A cysteine on a loop, with two isoleucines and two aspartates nearby, marks the site this nanobody is modelled against. The target is a winged helix-turn-helix domain-containing protein from Aeromonas. Every structure and every change in binding described here is computed, and none has been measured.

Target sequence: MSNKNYKIAEDIIFSAAIFKLSKGERDIKLSNKEAELLEMLCDEAGSVIARGKLQETLWPNQDNTDTNLNRQILSLRRKLESIGLLDAIDTIPRVGYIFCAPVEISGEEEETVATDNIMPTPASMPQPRRQYSRRRYDQ

Starting nanobody: DVQLVESGGGLVQPGGSLRLSCAASESKSTLRNMAWYRQGPGEQRELVAVITIWGLLYYADSVKGRFTISRDNAKNMVYLLMSNLRPEDTAVYYCNRLSGEPWGQGTQVTVSS

Folding the sequences together gives this model.
């Protein structure tokens, strides 16, 4: 589970490591699989994710995972709706799913570019800095 | 119940442009997540572009950089601007909700010399 926090549609925080959705004072707990599923959807927000990719990641080395995926999508969709996020997961029939809400990712991982978009996009070419950081401060 | 009417198709030469329109004739409510699909001769219908109610955009790889989806919520309209058209873009184009039903008649785009 990553240490990423996802800001969804401006006012919902998904804290992946602790399996939690928050909006203001409301908190909703996610199951382990719901959190993994939501993390995958948020990492690919605005892109179609194939059913097979979701199934292979969430239930590696298992067959016949269609029912598992359908159940997790329904449960996750209901929890998102209960915190006020409607239309966030849409189904592309016979293909997969798309996360339709904007997502900003925060956490410790991003140093190269403060993304201004809801998804990471390679809009700028990397400018590798030689040896700027060998030693970090804890400030 | 929402009726969606596609228009703007036609015959165009390779490299040309067309703008497709999608109108919601009966709905009083704002359109939700919307998409353009297309179906070429002998092919299955495929997703071309999506615009969400938050303005997030998706494009199929085959049309990235050439097609632009947009919406006008005040007019309940969705558009697809197609540029640098190729013969393989020949298809009937449909707009719809992401759920995909019911389908309208679509609008024919033919790219040919």
């Amino acid at each position: 589970m990553s240490n990423k926090n996802y800001k969804i549609a401006e006012d919902i925080i998904f804290s992946a490591a602790i399996f939690k959705l928050s909006k203001g004072e409301r908190d909703i707990k996610l199951s382990n699989k719901e959190a993994e599923l939501l993390e995958m959807l948020c990492d690919e927000a605005g892109s179609v994710i194939a059913r097979g990719k979701l199934q292979e990641t969430l239930w590696p080395n298992q067959d016949n995972t269609d029912t598992n995926l359908n159940r997790q999508i329904l449960s996750l969709r209901r929890k998102l709706e209960s915190i006020g996020l409607l239309d966030a997961i849409d189904t592309i029939p016979r293909v997969g799913y798309i996360f339709c809400a904007p997502v900003e990712i925060s956490g410790e991982e991003e140093e190269t570019v403060a993304t201004d978009n809801i998804m990471p996009t390679p809009a700028s070419m990397p400018q590798p800095r030689r040896q700027y950081s060998r030693r970090r401060y804890d400030q | 119940d929402v009726q969606l009417v596609e228009s703007g198709g036609g015959l165009v030469q390779p490299g040309g442009s067309l703008r497709l329109s999608c109108a919601a004739s009966e709905s009083k409510s704002t359109l939700r997540n919307m998409a353009w699909y297309r179906q070429g001769p002998g092919e299955q219908r495929e997703l071309v572009a999506v615009i969400t109610i938050w303005g997030l955009l998706y494009y199929a790889d085959s049309v990235k950089g050439r097609f632009t989806i947009s919406r006008d919520n005040a007019k309940n309209m969705v558009y697809l601007l197609m540029s640098n058209l190729r013969p393989e873009d020949t298809a009937v184009y449909y707009c719809n909700r992401l759920s995909g039903e019911p389908w309208g008649q679509g609008t024919q785009v033919t790219v040919s010399s």

In the starting model, the binder's CDR2 surrounds that cysteine, target Cys100, with Thr52, Trp54 and Leu56, while Tyr58 rests on target Val48. From CDR1, Arg32 and Asn33 meet the target's acidic pair, Asp87 and Asp90. Leu98 of CDR3 also lies against Asp90, and framework Leu47 against target Ile92. This nanobody is the first reference, meaning the best design so far, from which each new design is made and against which it is judged.

The first design changes Arg32 to Ser in CDR1 and comes out behind in the prediction. Arginine forms a salt bridge with target Asp87, whereas the mutant has no reliably modelled position on the target. Losing the charge pair is the likely cost, and Arg32 stays.

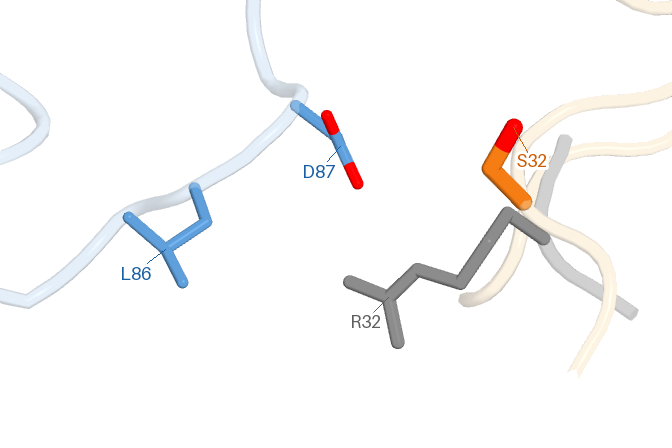
Arg32 to Ser near target Leu86 and Asp87, with the old side chain gray, the new one orange and target residues blue. Throughout, dashed lines are the polar contacts of just the one model drawn; the description keeps to bonds found in a majority of the models.

With Tyr58 to Leu in CDR2 and Ser99 to Gly in CDR3, predicted affinity is about the same. The binder shifts, and position 58 trades target Val48 for Gly46 and Ile98, while position 99 only grazes the target either way. Binder Trp54 gains a hydrogen bond to the backbone of target Leu86 but leaves Asp87. Gains and losses appear to cancel, and neither mutation is kept.

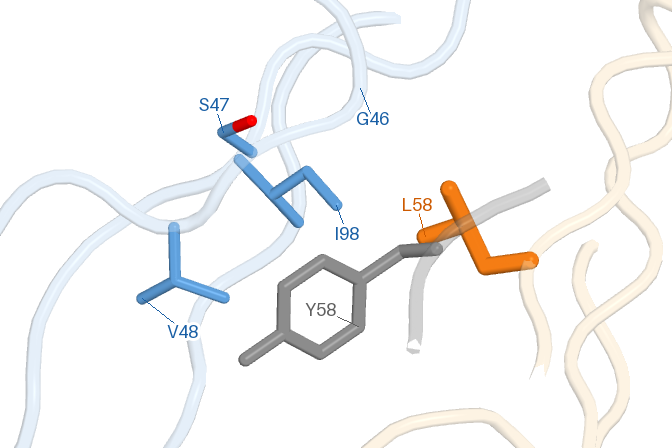
Tyr58 to Leu beside target Gly46, Val48 and Ile98.

Pairing Arg32 to Ile with Leu98 to Asn is expected to reduce affinity. Isoleucine cannot form the salt bridge to target Asp87, and asparagine offers less nonpolar surface where leucine lay against target Asp90. Either could be responsible, and the modelled complex is too uncertain to show new contacts. The reference is unchanged.

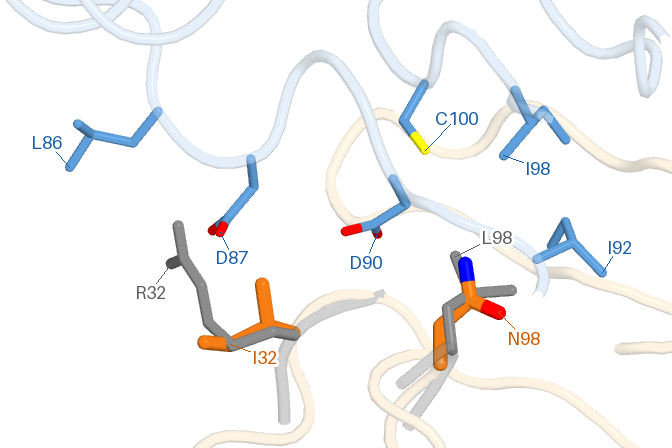
Arg32 to Ile and Leu98 to Asn, overlaid on the reference pose near target Asp87, Asp90 and Ile92.

The next design combines Ile53 to Thr and Leu56 to Ile in CDR2 with Leu98 to Met, and its predicted affinity is lower. In the reference, Ile53 only brushes target Asp87, while the two leucines rest on target Cys100 and Asp90. No dependable pose emerges. Even these conservative swaps alter side-chain shape, which may spoil the fit, and all three are dropped.

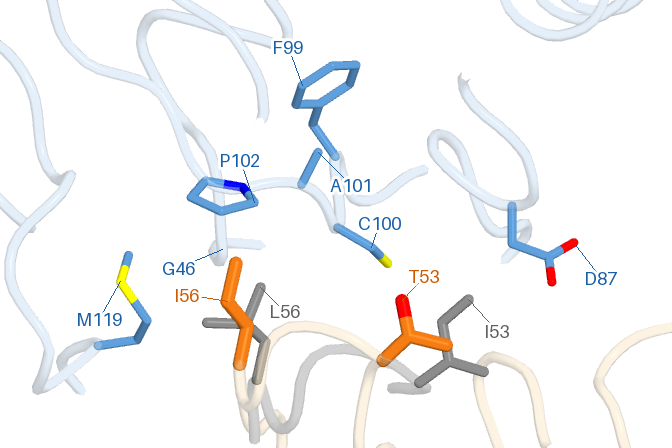
Leu56 to Ile and Ile53 to Thr, with target Gly46, Asp87 and Cys100.

Changing Thr52 to Phe and Trp54 to Tyr, both in CDR2, is expected to enhance affinity. Position 52 gives up a hydrogen bond to the backbone of target Cys100, but the phenyl ring still covers that residue and reaches Ile98 too. Tyr54 occupies much the same patch as tryptophan, among target Leu85, Ala88, Cys100, Ala101 and Pro102, and adds a hydrogen bond to the Leu86 backbone. Broader nonpolar contact and the new polar anchor may both contribute. This design becomes the reference.

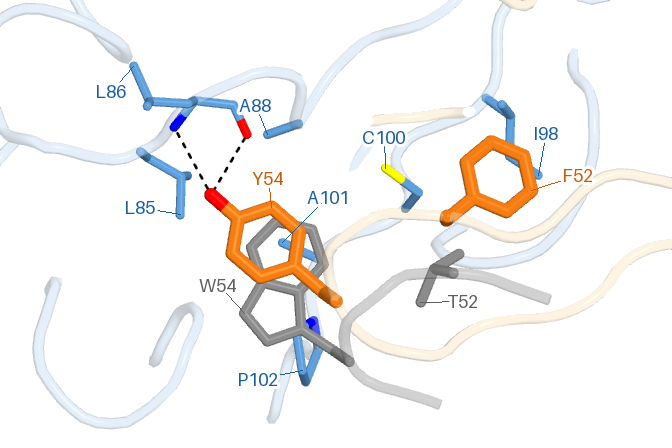
Thr52 to Phe and Trp54 to Tyr among target Leu85, Leu86, Ile98, Cys100 and Pro102.

Leu98 to Trp, alone, comes out far behind in the prediction. The CDR3 leucine now lies along a target strand, touching Asp90, Thr91 and Ile92. The mutant cannot be placed with confidence, which suggests that the bulky indole has no room there. Leucine is retained.

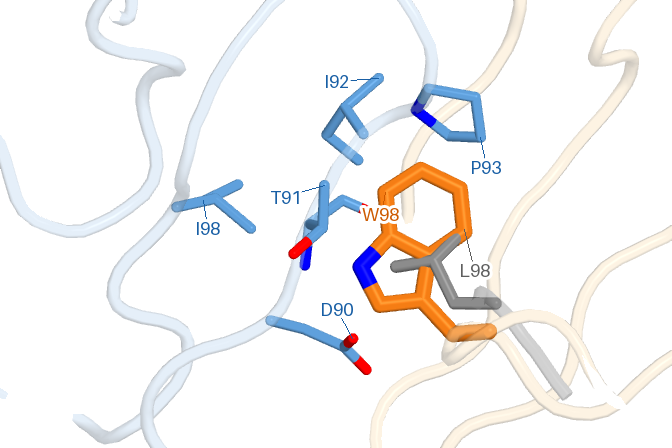
Leu98 to Trp, overlaid on the reference pose beside target Asp90, Thr91 and Ile92.

When Lys28 to Ile in CDR1 accompanies Phe52 to Thr and Tyr54 to Trp, predicted affinity is lower. Lys28 has no lasting contact with the target, while the other two mutations remove the ring on target Ile98 and the tyrosine bonded to Leu86. The new pose is uncertain, but these CDR2 reversions seem the likelier cause. The reference stands.

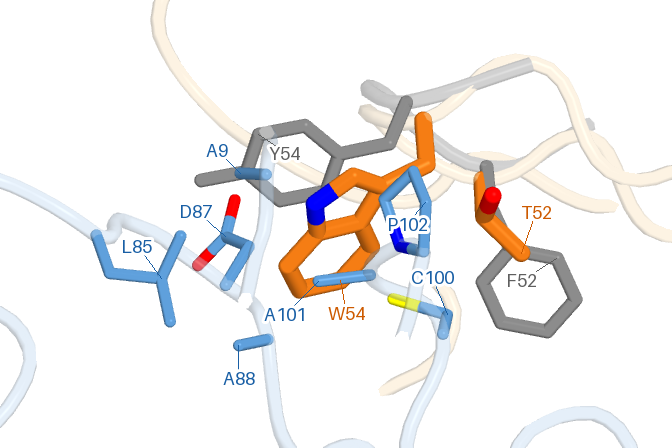
Phe52 to Thr and Tyr54 to Trp, overlaid on the reference pose near target Leu85, Cys100 and Pro102.

Phe52 to Lys together with Leu56 to Ile is expected to reduce affinity greatly. Both original residues touch target Cys100, with Phe52 extending to Ile98 and Leu56 to Gly46. No trustworthy complex results, and the design is discarded. Burying a charge on this nonpolar surface would plausibly be costly, although the isoleucine may share the blame.

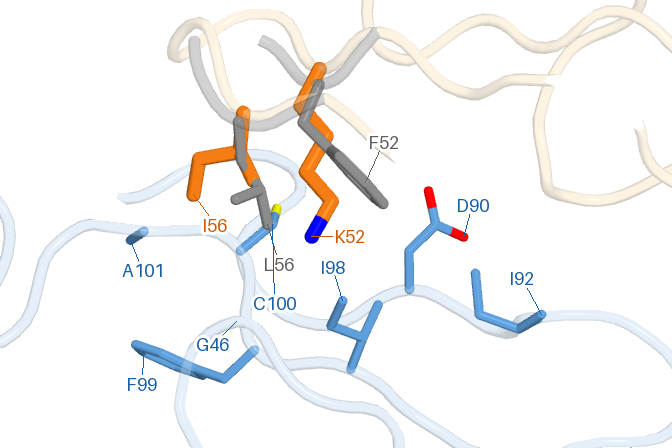
Phe52 to Lys and Leu56 to Ile, overlaid on the reference pose near target Gly46, Ile98 and Cys100.

A design carrying Arg32 to Ser, Tyr58 to Trp and, in CDR3, Glu101 to Gly comes out ahead in the prediction. Ser32 replaces the salt bridge to target Asp87 with a hydrogen bond. Tyr58 has no steady partner in the reference, whereas the larger Trp58 reaches target Ile92. Binder position 101 makes no steady contact before or after, though removing a negative charge might help near an acidic site.

All three mutations are carried forward, and none can be credited separately. Serine at 32 was unfavorable alone in the starting nanobody, so either its surroundings now suit it or its companions outweigh its cost.

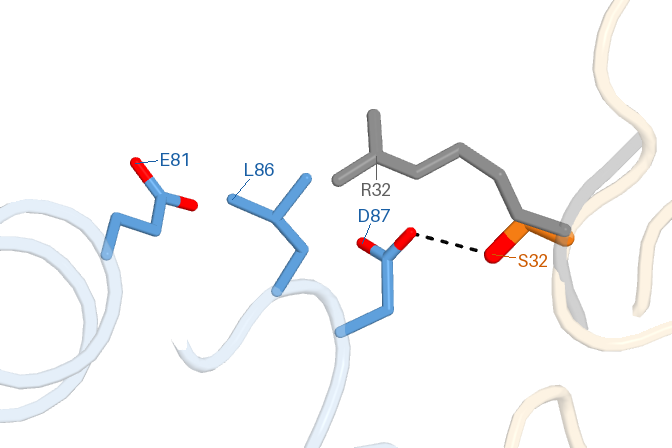
Arg32 to Ser with target Glu81, Leu86 and Asp87.

Predicted affinity is much lower with Phe52 to Thr, Tyr54 to Trp and Trp58 to Tyr, which together restore the starting CDR2. The binder shifts. Thr52 regains its bond to the backbone of target Cys100, but Trp54 lacks the bond to Leu86, and Tyr58 sits on Val48 and Ile98 instead of Ile92. Binder Ser32 also loses its bond to target Asp87, hinting that it depends on how CDR2 is seated. The reference keeps its three aromatics.

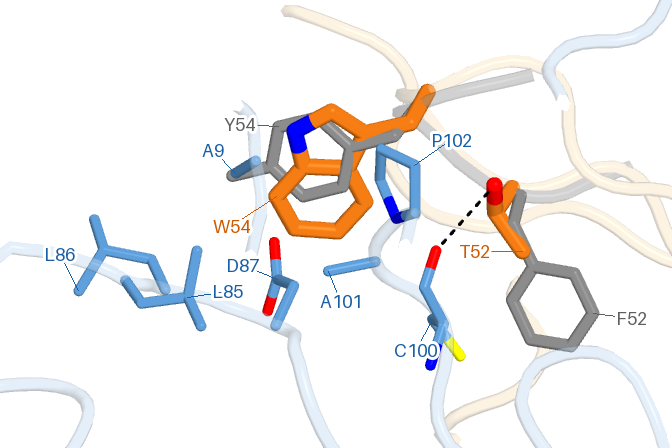
Phe52 to Thr and Tyr54 to Trp near target Leu86, Asp87 and Cys100, with the reference overlaid on the new pose.

Combining Phe52 to Tyr, Ile53 to His and Trp58 to Gly puts the design far behind in the prediction. Glycine removes the ring lying on target Ile92, tyrosine brings a hydroxyl toward Ile98 and Cys100, and histidine replaces a side chain that only skims Leu86 and Asp87. Their effects cannot be separated, the pose is unresolved, and none is kept.

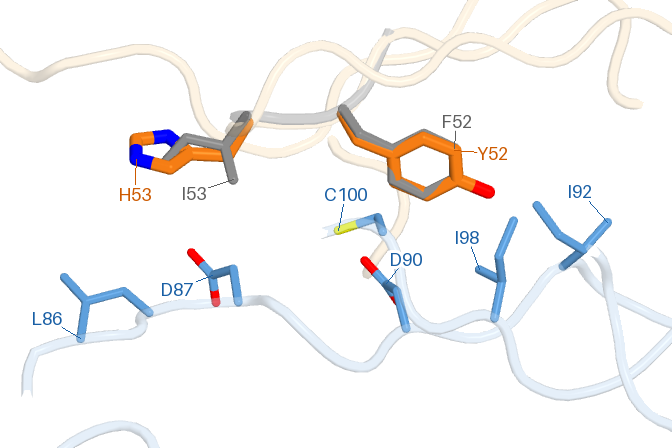
Phe52 to Tyr and Ile53 to His, overlaid on the reference pose near target Asp87, Ile98 and Cys100.

Phe52 to Tyr by itself is expected to reduce affinity sharply. Adding one hydroxyl to the ring that covers target Ile98 and Cys100 is enough to leave the binder without a convincing placement. The group probably either lacks space or is buried without a hydrogen-bond partner. Phe52 stays.

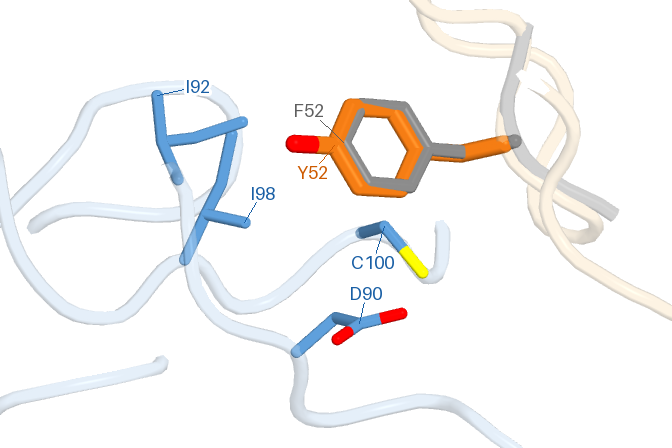
Phe52 to Tyr, overlaid on the reference pose among target Asp90, Ile92, Ile98 and Cys100.

For Asn33 to Trp in CDR1, joined by Phe52 to Trp and Tyr54 to Glu, predicted affinity is far lower. Asn33 hydrogen-bonds to target Asp90 and the Asp87 backbone, a double role that tryptophan is unlikely to fill. Position 52 also gains bulk, and glutamate brings charge to the largely nonpolar patch around target Leu85 and Pro102. Any of these could explain why no clear pose is found, and the design is set aside.

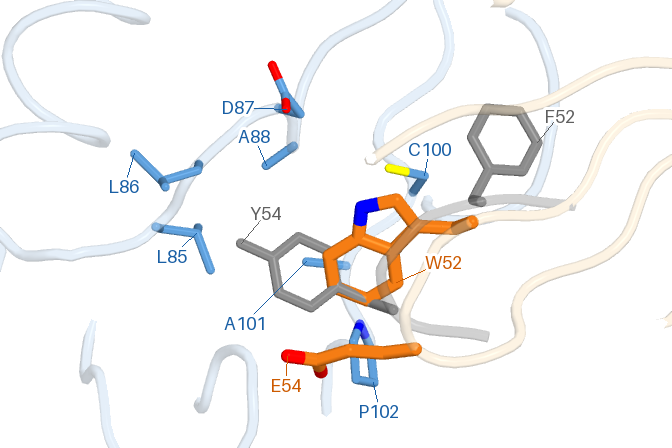
Tyr54 to Glu and Phe52 to Trp, overlaid on the reference pose near target Leu85, Cys100 and Pro102.

Ser32 to Gly with Ile53 to Leu comes out behind in the prediction. Glycine loses the hydrogen bond to target Asp87, and binder Tyr54 slips off target Cys100. Leucine at 53 remains as peripheral as isoleucine, so the missing serine hydroxyl, or a looser CDR1, is the more plausible explanation. Neither mutation is adopted.

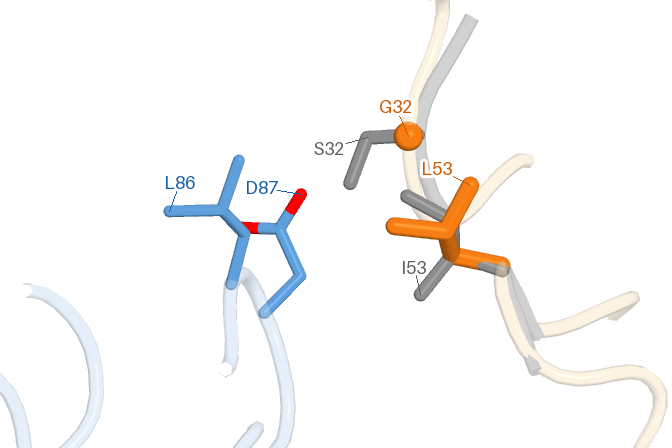
Ser32 to Gly and Ile53 to Leu beside target Leu86 and Asp87.

With Ser99 to Asn in CDR3, predicted affinity is higher. Serine has no steady contact, but the longer amide hydrogen-bonds to target Asp90 and the Thr91 backbone. The pose adjusts, and binder Arg97 gains a salt bridge to target Asp87, so one mutation can also bring an unchanged neighbor into play. This design becomes the reference.

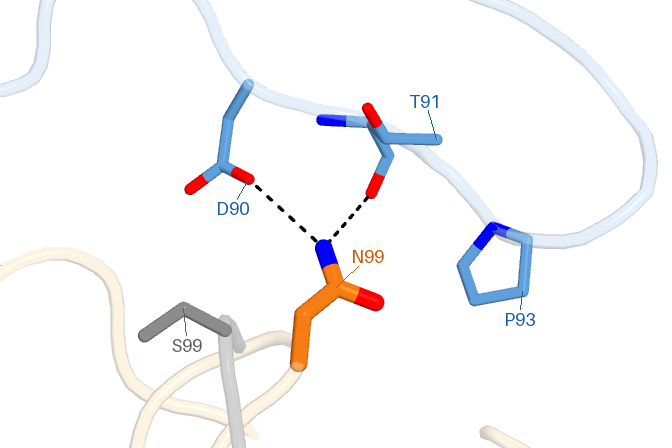
Ser99 to Asn near target Asp90, Thr91 and Pro93, with the previous binder overlaid on the new pose.

Tyr54 to Trp, on its own, is expected to reduce affinity. Tryptophan covers the same patch but loses the hydrogen bond to the backbone of target Leu86. The binder shifts, and target Asp87 loses both its hydrogen bond from Ser32 and its salt bridge with Arg97. Tyrosine thus seems to support a pose that suits the other loops, and it is retained.

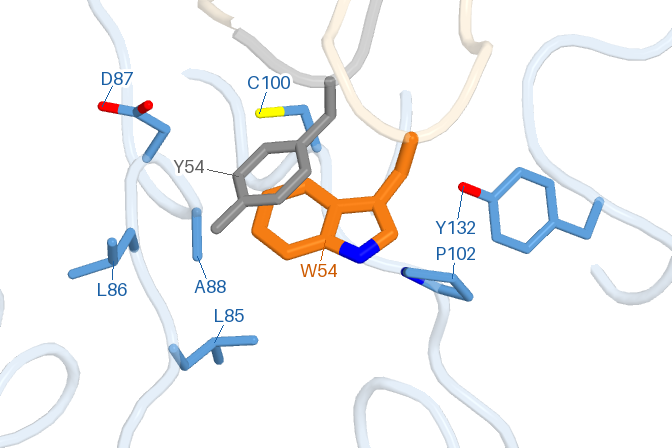
Tyr54 to Trp among target Leu85, Leu86, Asp87, Cys100 and Pro102.

The best design overall is the one that introduces Asn99, and it comes out far ahead of the starting nanobody in the prediction, with a confidently modelled interface. It carries Arg32 to Ser, Thr52 to Phe, Trp54 to Tyr, Tyr58 to Trp, Ser99 to Asn and Glu101 to Gly.

Final nanobody: DVQLVESGGGLVQPGGSLRLSCAASESKSTLSNMAWYRQGPGEQRELVAVIFIYGLLWYADSVKGRFTISRDNAKNMVYLLMSNLRPEDTAVYYCNRLNGGPWGQGTQVTVSS

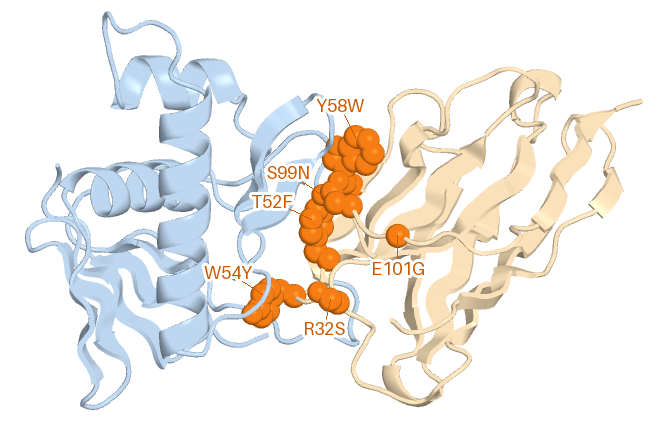
The whole final complex, with the target pale blue, the binder pale orange and side chains that differ from the start as orange spheres.

Against this target, the predictions favor a closely fitted, aromatic CDR2 around target Cys100. Binder position 52 does best with phenylalanine over target Ile98 and Cys100, and position 54 with tyrosine, which both covers the nonpolar patch and bonds to the Leu86 backbone. Binder Leu56 flanks the cysteine, while Trp58 and Leu47 cover target Ile92, though their individual contributions are untested.

Around target Asp87 and Asp90, the predictions favor compact hydrogen-bonding side chains at binder positions 32, 33 and 99, supported by the positive charge of Arg97 and a moderately sized leucine at 98. Single mutations argue against a hydroxyl on the ring at 52 and against tryptophan at 54 or 98. Combined mutations suggest, less directly, avoiding charge at 52 or 54, bulk at 33, and glycine at 32 or 58.